# Minibinder mutations against an H-NS-like protein

The target is a DNA-binding protein H-NS-like C-terminal domain-containing protein from Alphaproteobacteria.

Target sequence: MPVEESSMNTIHSSNFESLPLEELVTLSADIDSLIKKKRREKSKQIRSQMNELARVAGYESIEEFVENQTGRMTRSDKGLKLPPKYRNPQDHDQTWSGKGPTPKWLREYENNGRNREDLRINDQS

Starting binder: MTIKEVKENIKAAKKLLEELREFLEQSDDGSSPEYIEMRYLFRGLKSFISVLEKRLKELEKEES

All structures here are computed, and every verdict on binding is a prediction drawn from them rather than a measurement.

## Around the target's M50, L53 and V66

Relative to the starting binder, is the A13S mutant predicted to bind more tightly or more loosely?

Result: More tightly. Alanine and serine at this helix 1 position both only graze the target's L53, so the local contact does not explain the gain. Elsewhere, the binder's M1 settles against the target's A57, N9 hydrogen-bonds to the backbone of L53, and F48 reaches Y59, while the binder's S27 loses its hydrogen bond to R39. A subtle reseating may be responsible. A13S becomes the parent, the design on which further mutations are made.

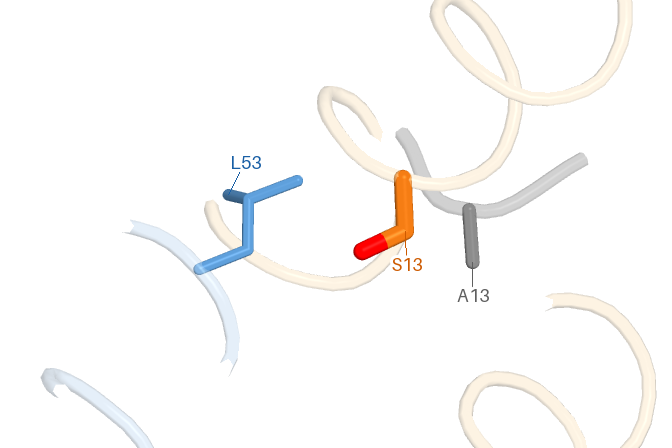
A13S beside the target's L53, with the old side chain in gray, the new one in orange and target residues in blue. Here and below, any dashes link polar atoms that lie close in one sampled model; a bond that most other predictions lack is treated as absent in the text.

Is N9Y+L41Q expected to improve, impair or maintain binding?

Result: It likely impairs binding. Tyrosine at position 9 rests on the target's V56, giving up asparagine's packing and backbone hydrogen bond with L53. In helix 2, Q41 keeps leucine's contact with the target's M50 and adds a hydrogen bond to E63. The binder's M1 and F48 also lose touch with A57 and Y59, respectively. The new polar contact apparently cannot offset the losses, and the parent stays.

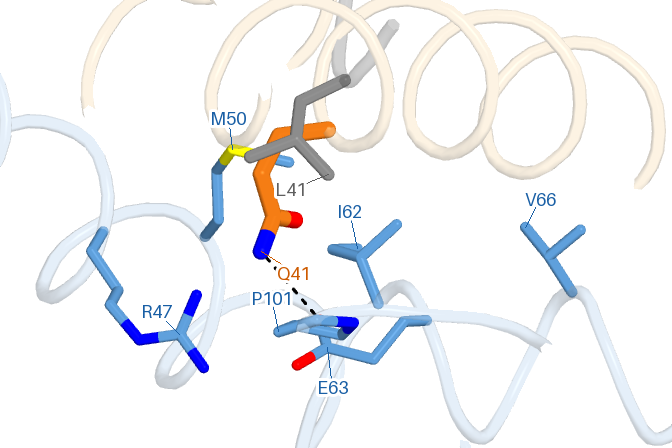
L41Q among target residues including R47, M50, I62 and E63.

In what direction, if any, would E19G+F48M move predicted binding?

Result: Downward. Glycine removes the salt bridge between helix 1 and the target's K42, and tends to destabilize helices. In helix 2, F48 fills a nonpolar patch formed by the target's L53, A54, A57, Y59, I62 and F65, whereas the slimmer methionine misses A57 and Y59. Either mutation could contribute, and neither is kept.

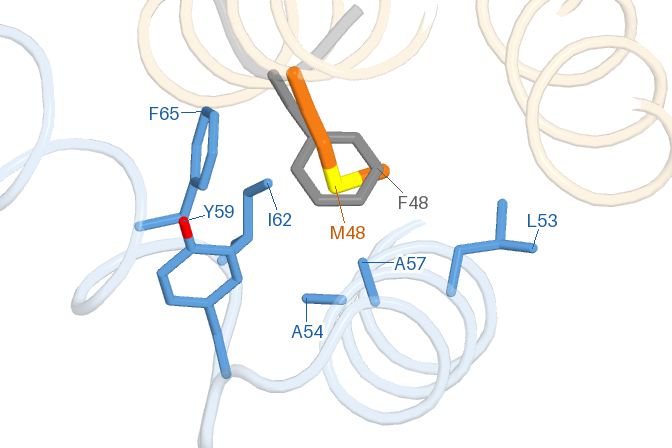
F48M against the target's L53, A54, A57, Y59, I62 and F65.

What happens to modelled binding when the binder carries L45E+F48D?

Result: It probably deteriorates sharply. In the parent, L45 lies against the target's M50 and F48 occupies the neighbouring nonpolar patch. The mutant yields no reliable bound arrangement, so its contacts cannot be read. A plausible cause is the cost of burying two carboxylates without positive partners. The pair is discarded.

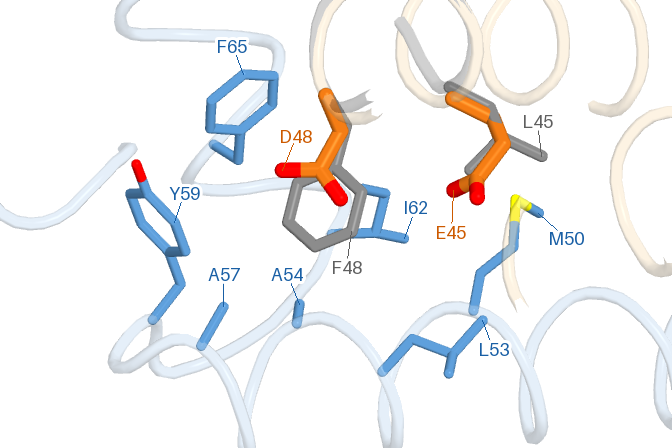
F48D+L45E laid onto the parent's pose, near target residues including M50, L53, I62 and F65.

Compared with the parent, is Y40A+L52A a tighter or a looser predicted binder?

Result: Looser. The binder's Y40 covers the target's V66 and its L52 brushes A57, but neither alanine keeps a lasting contact. The binder's F48 also slips off L53 and Y59, and S47 off F65. Trimming both side chains seems to loosen the fit along helix 2, and the parent is retained.

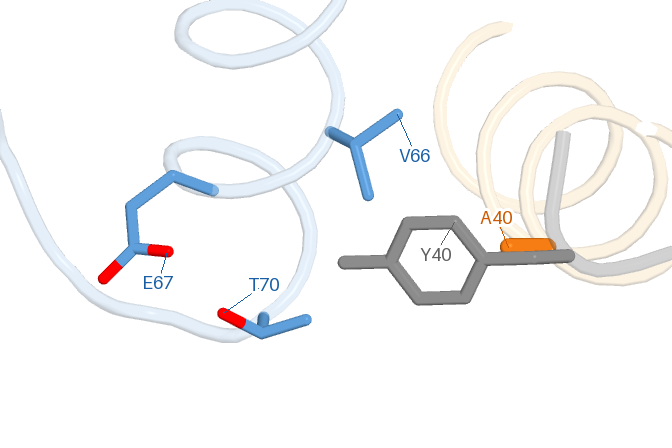
Y40A near the target's V66, E67 and T70.

## The binder's N-terminus and helix 1

Should M1W+Q26N improve, impair or maintain predicted binding?

Result: It likely impairs binding. Tryptophan meets the same target residues as methionine, V56 and A57, while N26 turns a faint contact with the target's R39 into a backbone hydrogen bond. The whole binder shifts, gaining hydrogen bonds from its E19 to Q49 and its S27 to R39, but losing the one from N9 to L53 and the packing of S47 on F65. The shift obscures each mutation's role, and both are dropped.

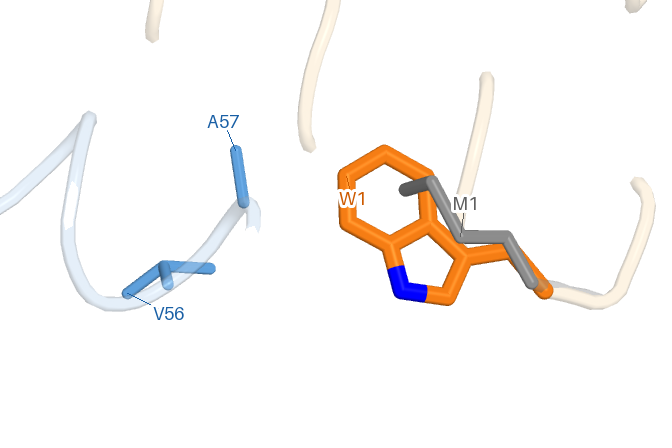
M1W by the target's V56 and A57, with the old binder laid onto the new pose.

Which way, if at all, is E19A+L20I predicted to move binding?

Result: Downward. Alanine cannot pair with the target's K42 and only skims I46. The binder's L20 touches both I46 and M50 on the target, but isoleucine, which branches closer to the backbone, reaches only I46. Losing the charge pair, the packing or both could explain the decline. The parent stands.

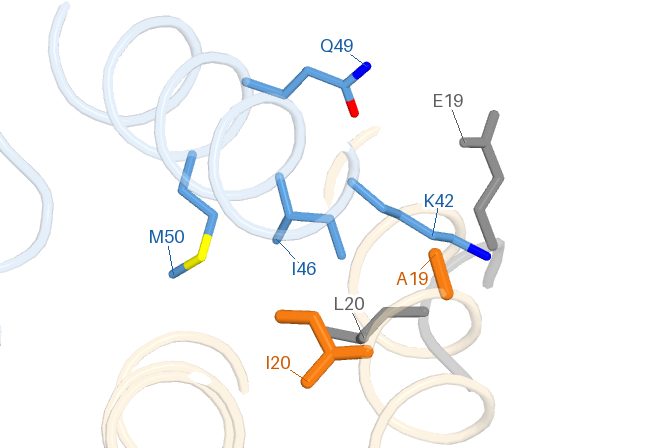
L20I+E19A facing the target's K42, I46, Q49 and M50.

How does modelled binding respond to N9D+L45G?

Result: It probably deteriorates. Aspartate lacks the amide NH₂ with which asparagine can donate a hydrogen bond to the backbone of the target's L53, and it sits only loosely by L53, V56 and A57. In helix 2, glycine reduces leucine's packing on the target's M50 to faint contacts with M50 and I62. This mutant cannot separate the two effects and is set aside.

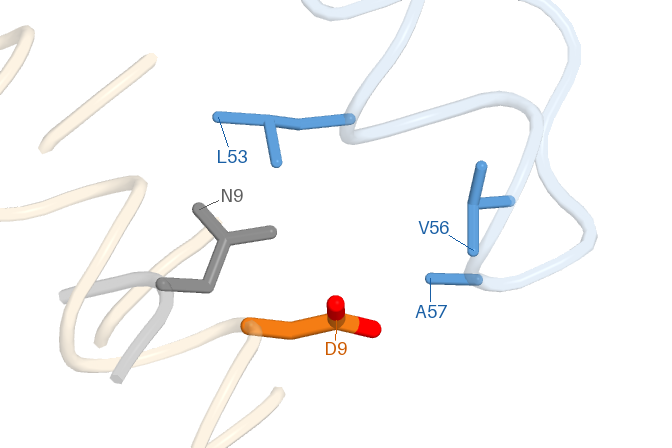
N9D beside the target's L53, V56 and A57.

## Along the faces of both helices

Is F23S+V51A predicted to hold the target more tightly or more loosely than the parent?

Result: More loosely. The ring of the binder's F23 spreads across the target's R39, K42, S43 and I46, and the residue also makes a backbone hydrogen bond with R39. Serine retains only a glancing contact with K42. In helix 2, A51 still meets the target's F65 as valine does, so the missing ring is the likelier cause, though it is not tested alone. Neither mutation is kept.

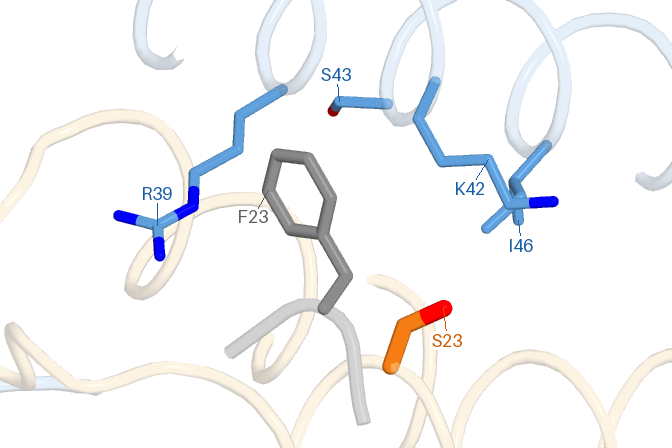
F23S opposite the target's R39, K42, S43 and I46.

Would A12L+S47G be expected to improve, impair or maintain binding?

Result: It likely impairs binding. Leucine firms up the light contact between helix 1 and the target's L53, while glycine gives up most of the packing of the binder's S47 against F65. That loss, or added flexibility in helix 2, may outweigh the extra nonpolar contact. The parent is unchanged.

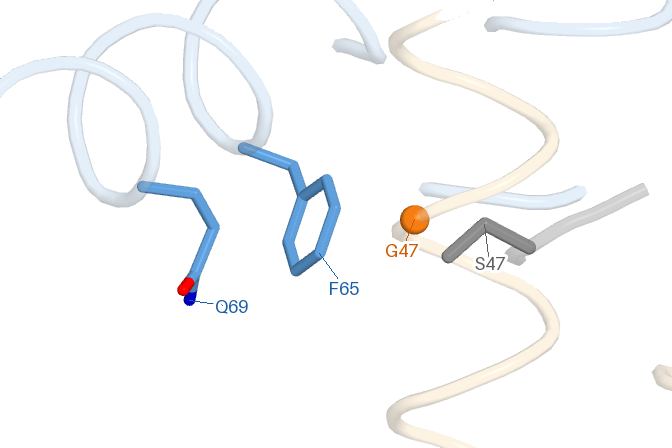
S47G near the target's F65 and Q69.

Where, if anywhere, does E19L take predicted binding?

Result: Steeply downward. Leucine forfeits the salt bridge to the target's K42 and finds no stable contact in its place. The backbone hydrogen bond with the target's R39 also passes from the binder's F23 to Q26, and F48 loses Y59. This lone mutation, together with the glycine and alanine mutants, suggests that glutamate's charge matters here. E19 stays.

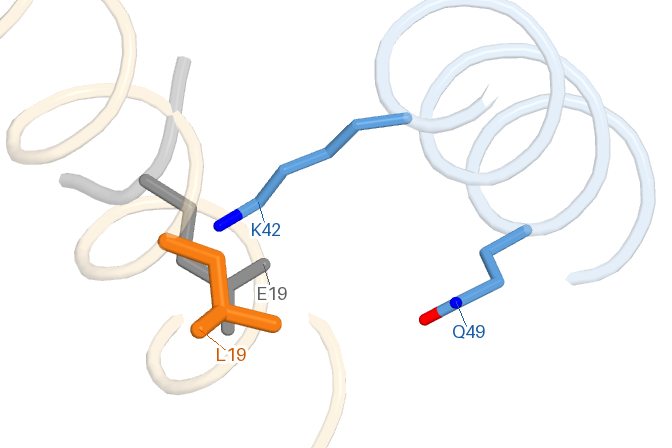
E19L near the target's K42 and Q49.

What is the predicted effect on binding when the binder carries E37D?

Result: Binding probably stays level. The shorter aspartate keeps the helix 2 salt bridge to the target's R47. It loses glutamate's packing on that arginine but also avoids the like charge of the target's E63, and the binder's L41 now leans on R47. These changes may cancel, and the parent remains.

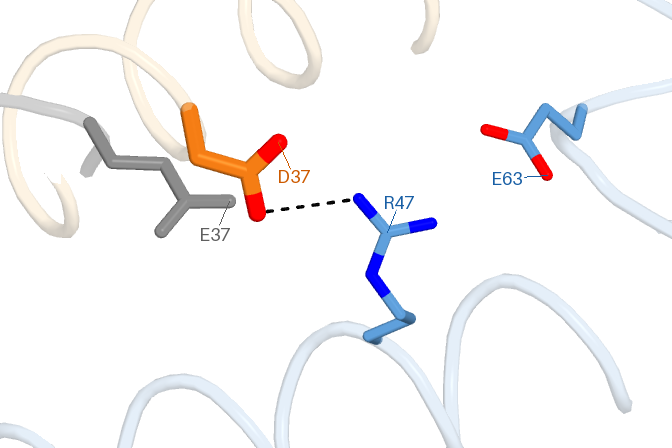
E37D with the target's R47 and E63.

Does the model make M1V+Y40L a tighter or a looser binder than the parent?

Result: Much looser. Valine at the N-terminus does not reach the target's V56 and A57 as methionine does, and leucine fails to replace tyrosine on the target's V66. The binder's S47 also parts from F65. Both replacements are nonpolar, which suggests that reach and shape matter at one or both sites. The pair is rejected.

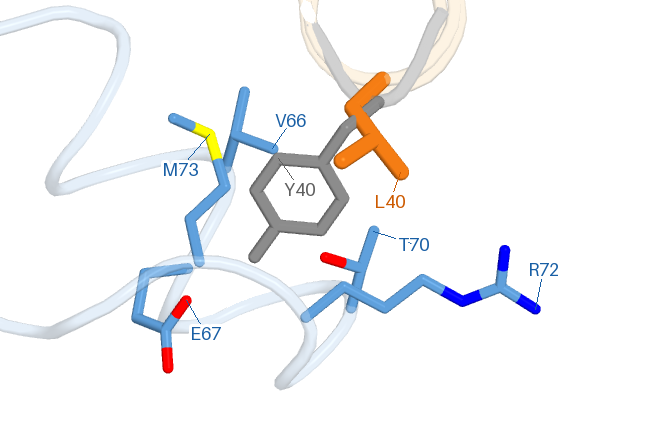
Y40L near target residues including V66, E67 and T70.

## Around the target's R39, R47 and I62

Is Q26T+L45G likely to improve, impair or maintain computed binding?

Result: It likely improves binding. Where glutamine only grazes the target's R39, threonine forms a hydrogen bond with it. G45 gives up most of leucine's contact with the target's M50, while the binder's L41 gains R47 and its F23 loses I46. The new bond is a plausible source of the gain, but neither mutation is isolated. L45G also appears in the poorer N9D+L45G mutant, so its effect seems to depend on its company. Q26T+L45G joins A13S in the new parent.

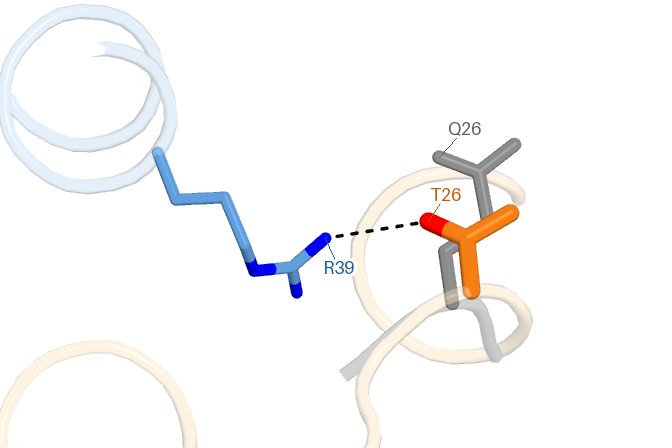
Q26T next to the target's R39.

In what direction, if any, would G44A+F48L shift modelled binding?

Result: In neither; it stays about where it is. The binder's G44 lies lightly against the target's F65 and V66, and alanine's methyl group adds packing on I62. Leucine at position 48 keeps only L53 and F65 from the broad patch that phenylalanine covers. A gain at one site may balance a loss at the other. The pair is not adopted.

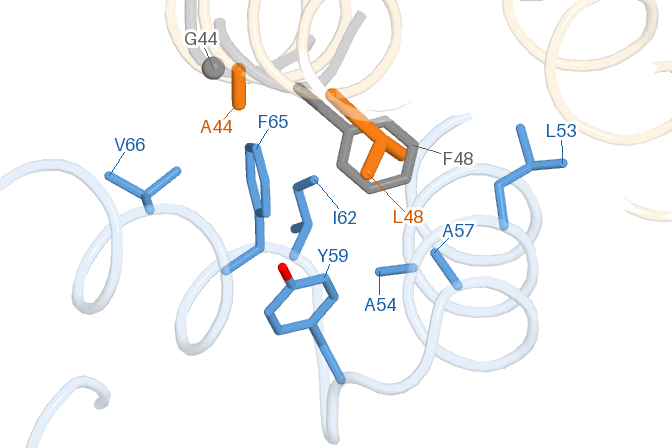
F48L+G44A against target residues including L53, Y59, I62, F65 and V66.

What happens to predicted binding when this parent carries E37D?

Result: It probably stays level. Aspartate again preserves the salt bridge with the target's R47 while shedding glutamate's packing against it. The charge appears to matter more than side-chain length, and the parent keeps E37.

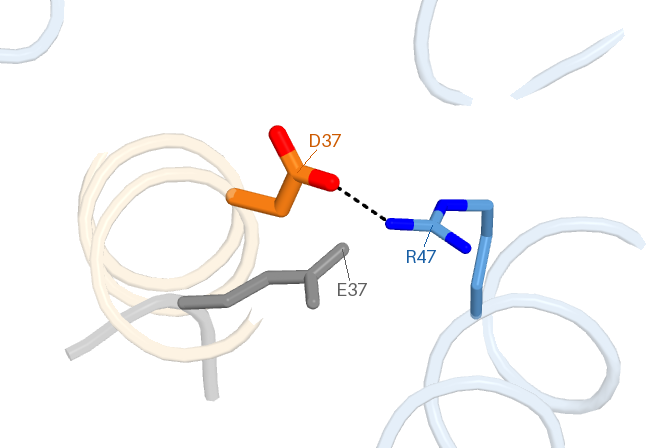
E37D beside the target's R47.

Relative to the parent, is E37D+G44A a tighter or a looser predicted binder?

Result: Tighter. D37 holds the salt bridge to the target's R47, and A44 presses on I62 where glycine only brushes F65 and V66. The binder's Y40 gains contact with the target's E63, although its E34 leaves R40 and S43 and its L41 leaves M50. Since E37D alone makes little difference on this parent, the gain points to G44A, possibly in concert with it. Alanine may both fill a small gap and steady helix 2. Both mutations enter the parent.

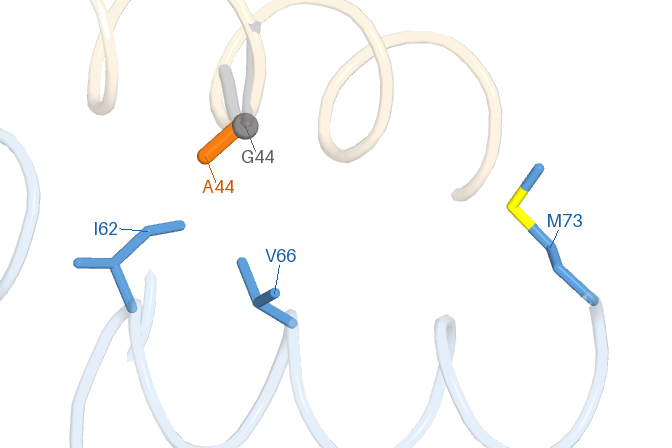
G44A near the target's I62, V66 and M73.

Is E18Q expected to improve, impair or maintain binding?

Result: It likely maintains binding. Neither glutamate nor glutamine at this helix 1 position makes lasting contact with the target, so removing the charge has little to disturb. The parent keeps E18.

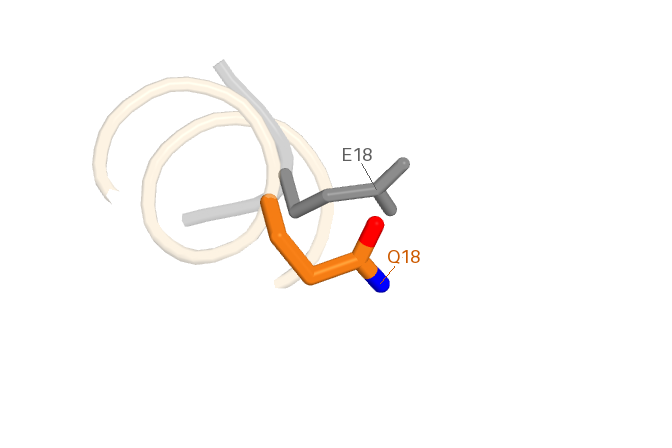
E18Q, with no target residue close enough to be drawn.

## The interface as a whole

The best design carries A13S+Q26T+E37D+G44A+L45G. It is predicted to bind far better than the starting binder, and its interface is modelled with confidence.

Final binder: MTIKEVKENIKASKKLLEELREFLETSDDGSSPEYIDMRYLFRAGKSFISVLEKRLKELEKEES

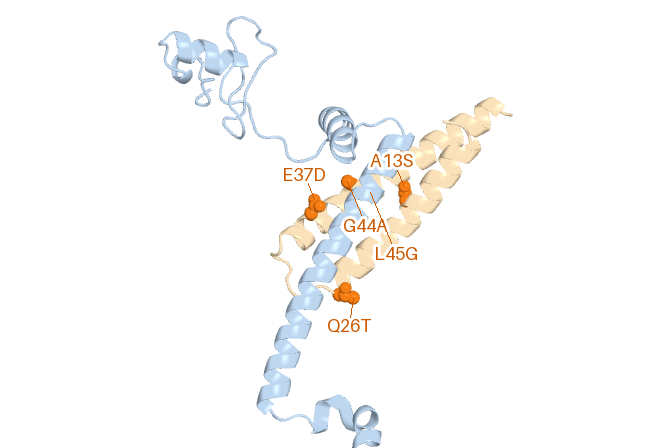
The final complex, with the target in pale blue, the binder in pale orange and the side chains that differ from the start as orange spheres.

The predictions favor a nonpolar centre with well-placed polar partners around it. On the binder's helix 2, a large hydrophobic residue at 48, with phenylalanine covering the most, fills the target's patch between L53 and F65. Alanine at 44 fits against I62, and tyrosine is preferred at 40. On helix 1, L16 and L20 cover the target's I46, and the aromatic F23 lies across R39, K42 and S43. Near the binder's N-terminus, the preferred arrangement has methionine at 1 reaching V56 and A57, asparagine at 9 bonding to the backbone of L53, and serine at 13, whose benefit seems indirect.

For the target's basic residues, the models favor glutamate at binder position 19 opposite K42, either acidic residue at 37 opposite R47, and threonine at 26 hydrogen-bonding to R39. They argue against removing the charge at 19, placing acids together at 45 and 48, and shrinking F23 or Y40. Apart from positions 13, 19 and 37, these preferences rest on paired mutations or modelled contacts, so they are less certain for any single residue.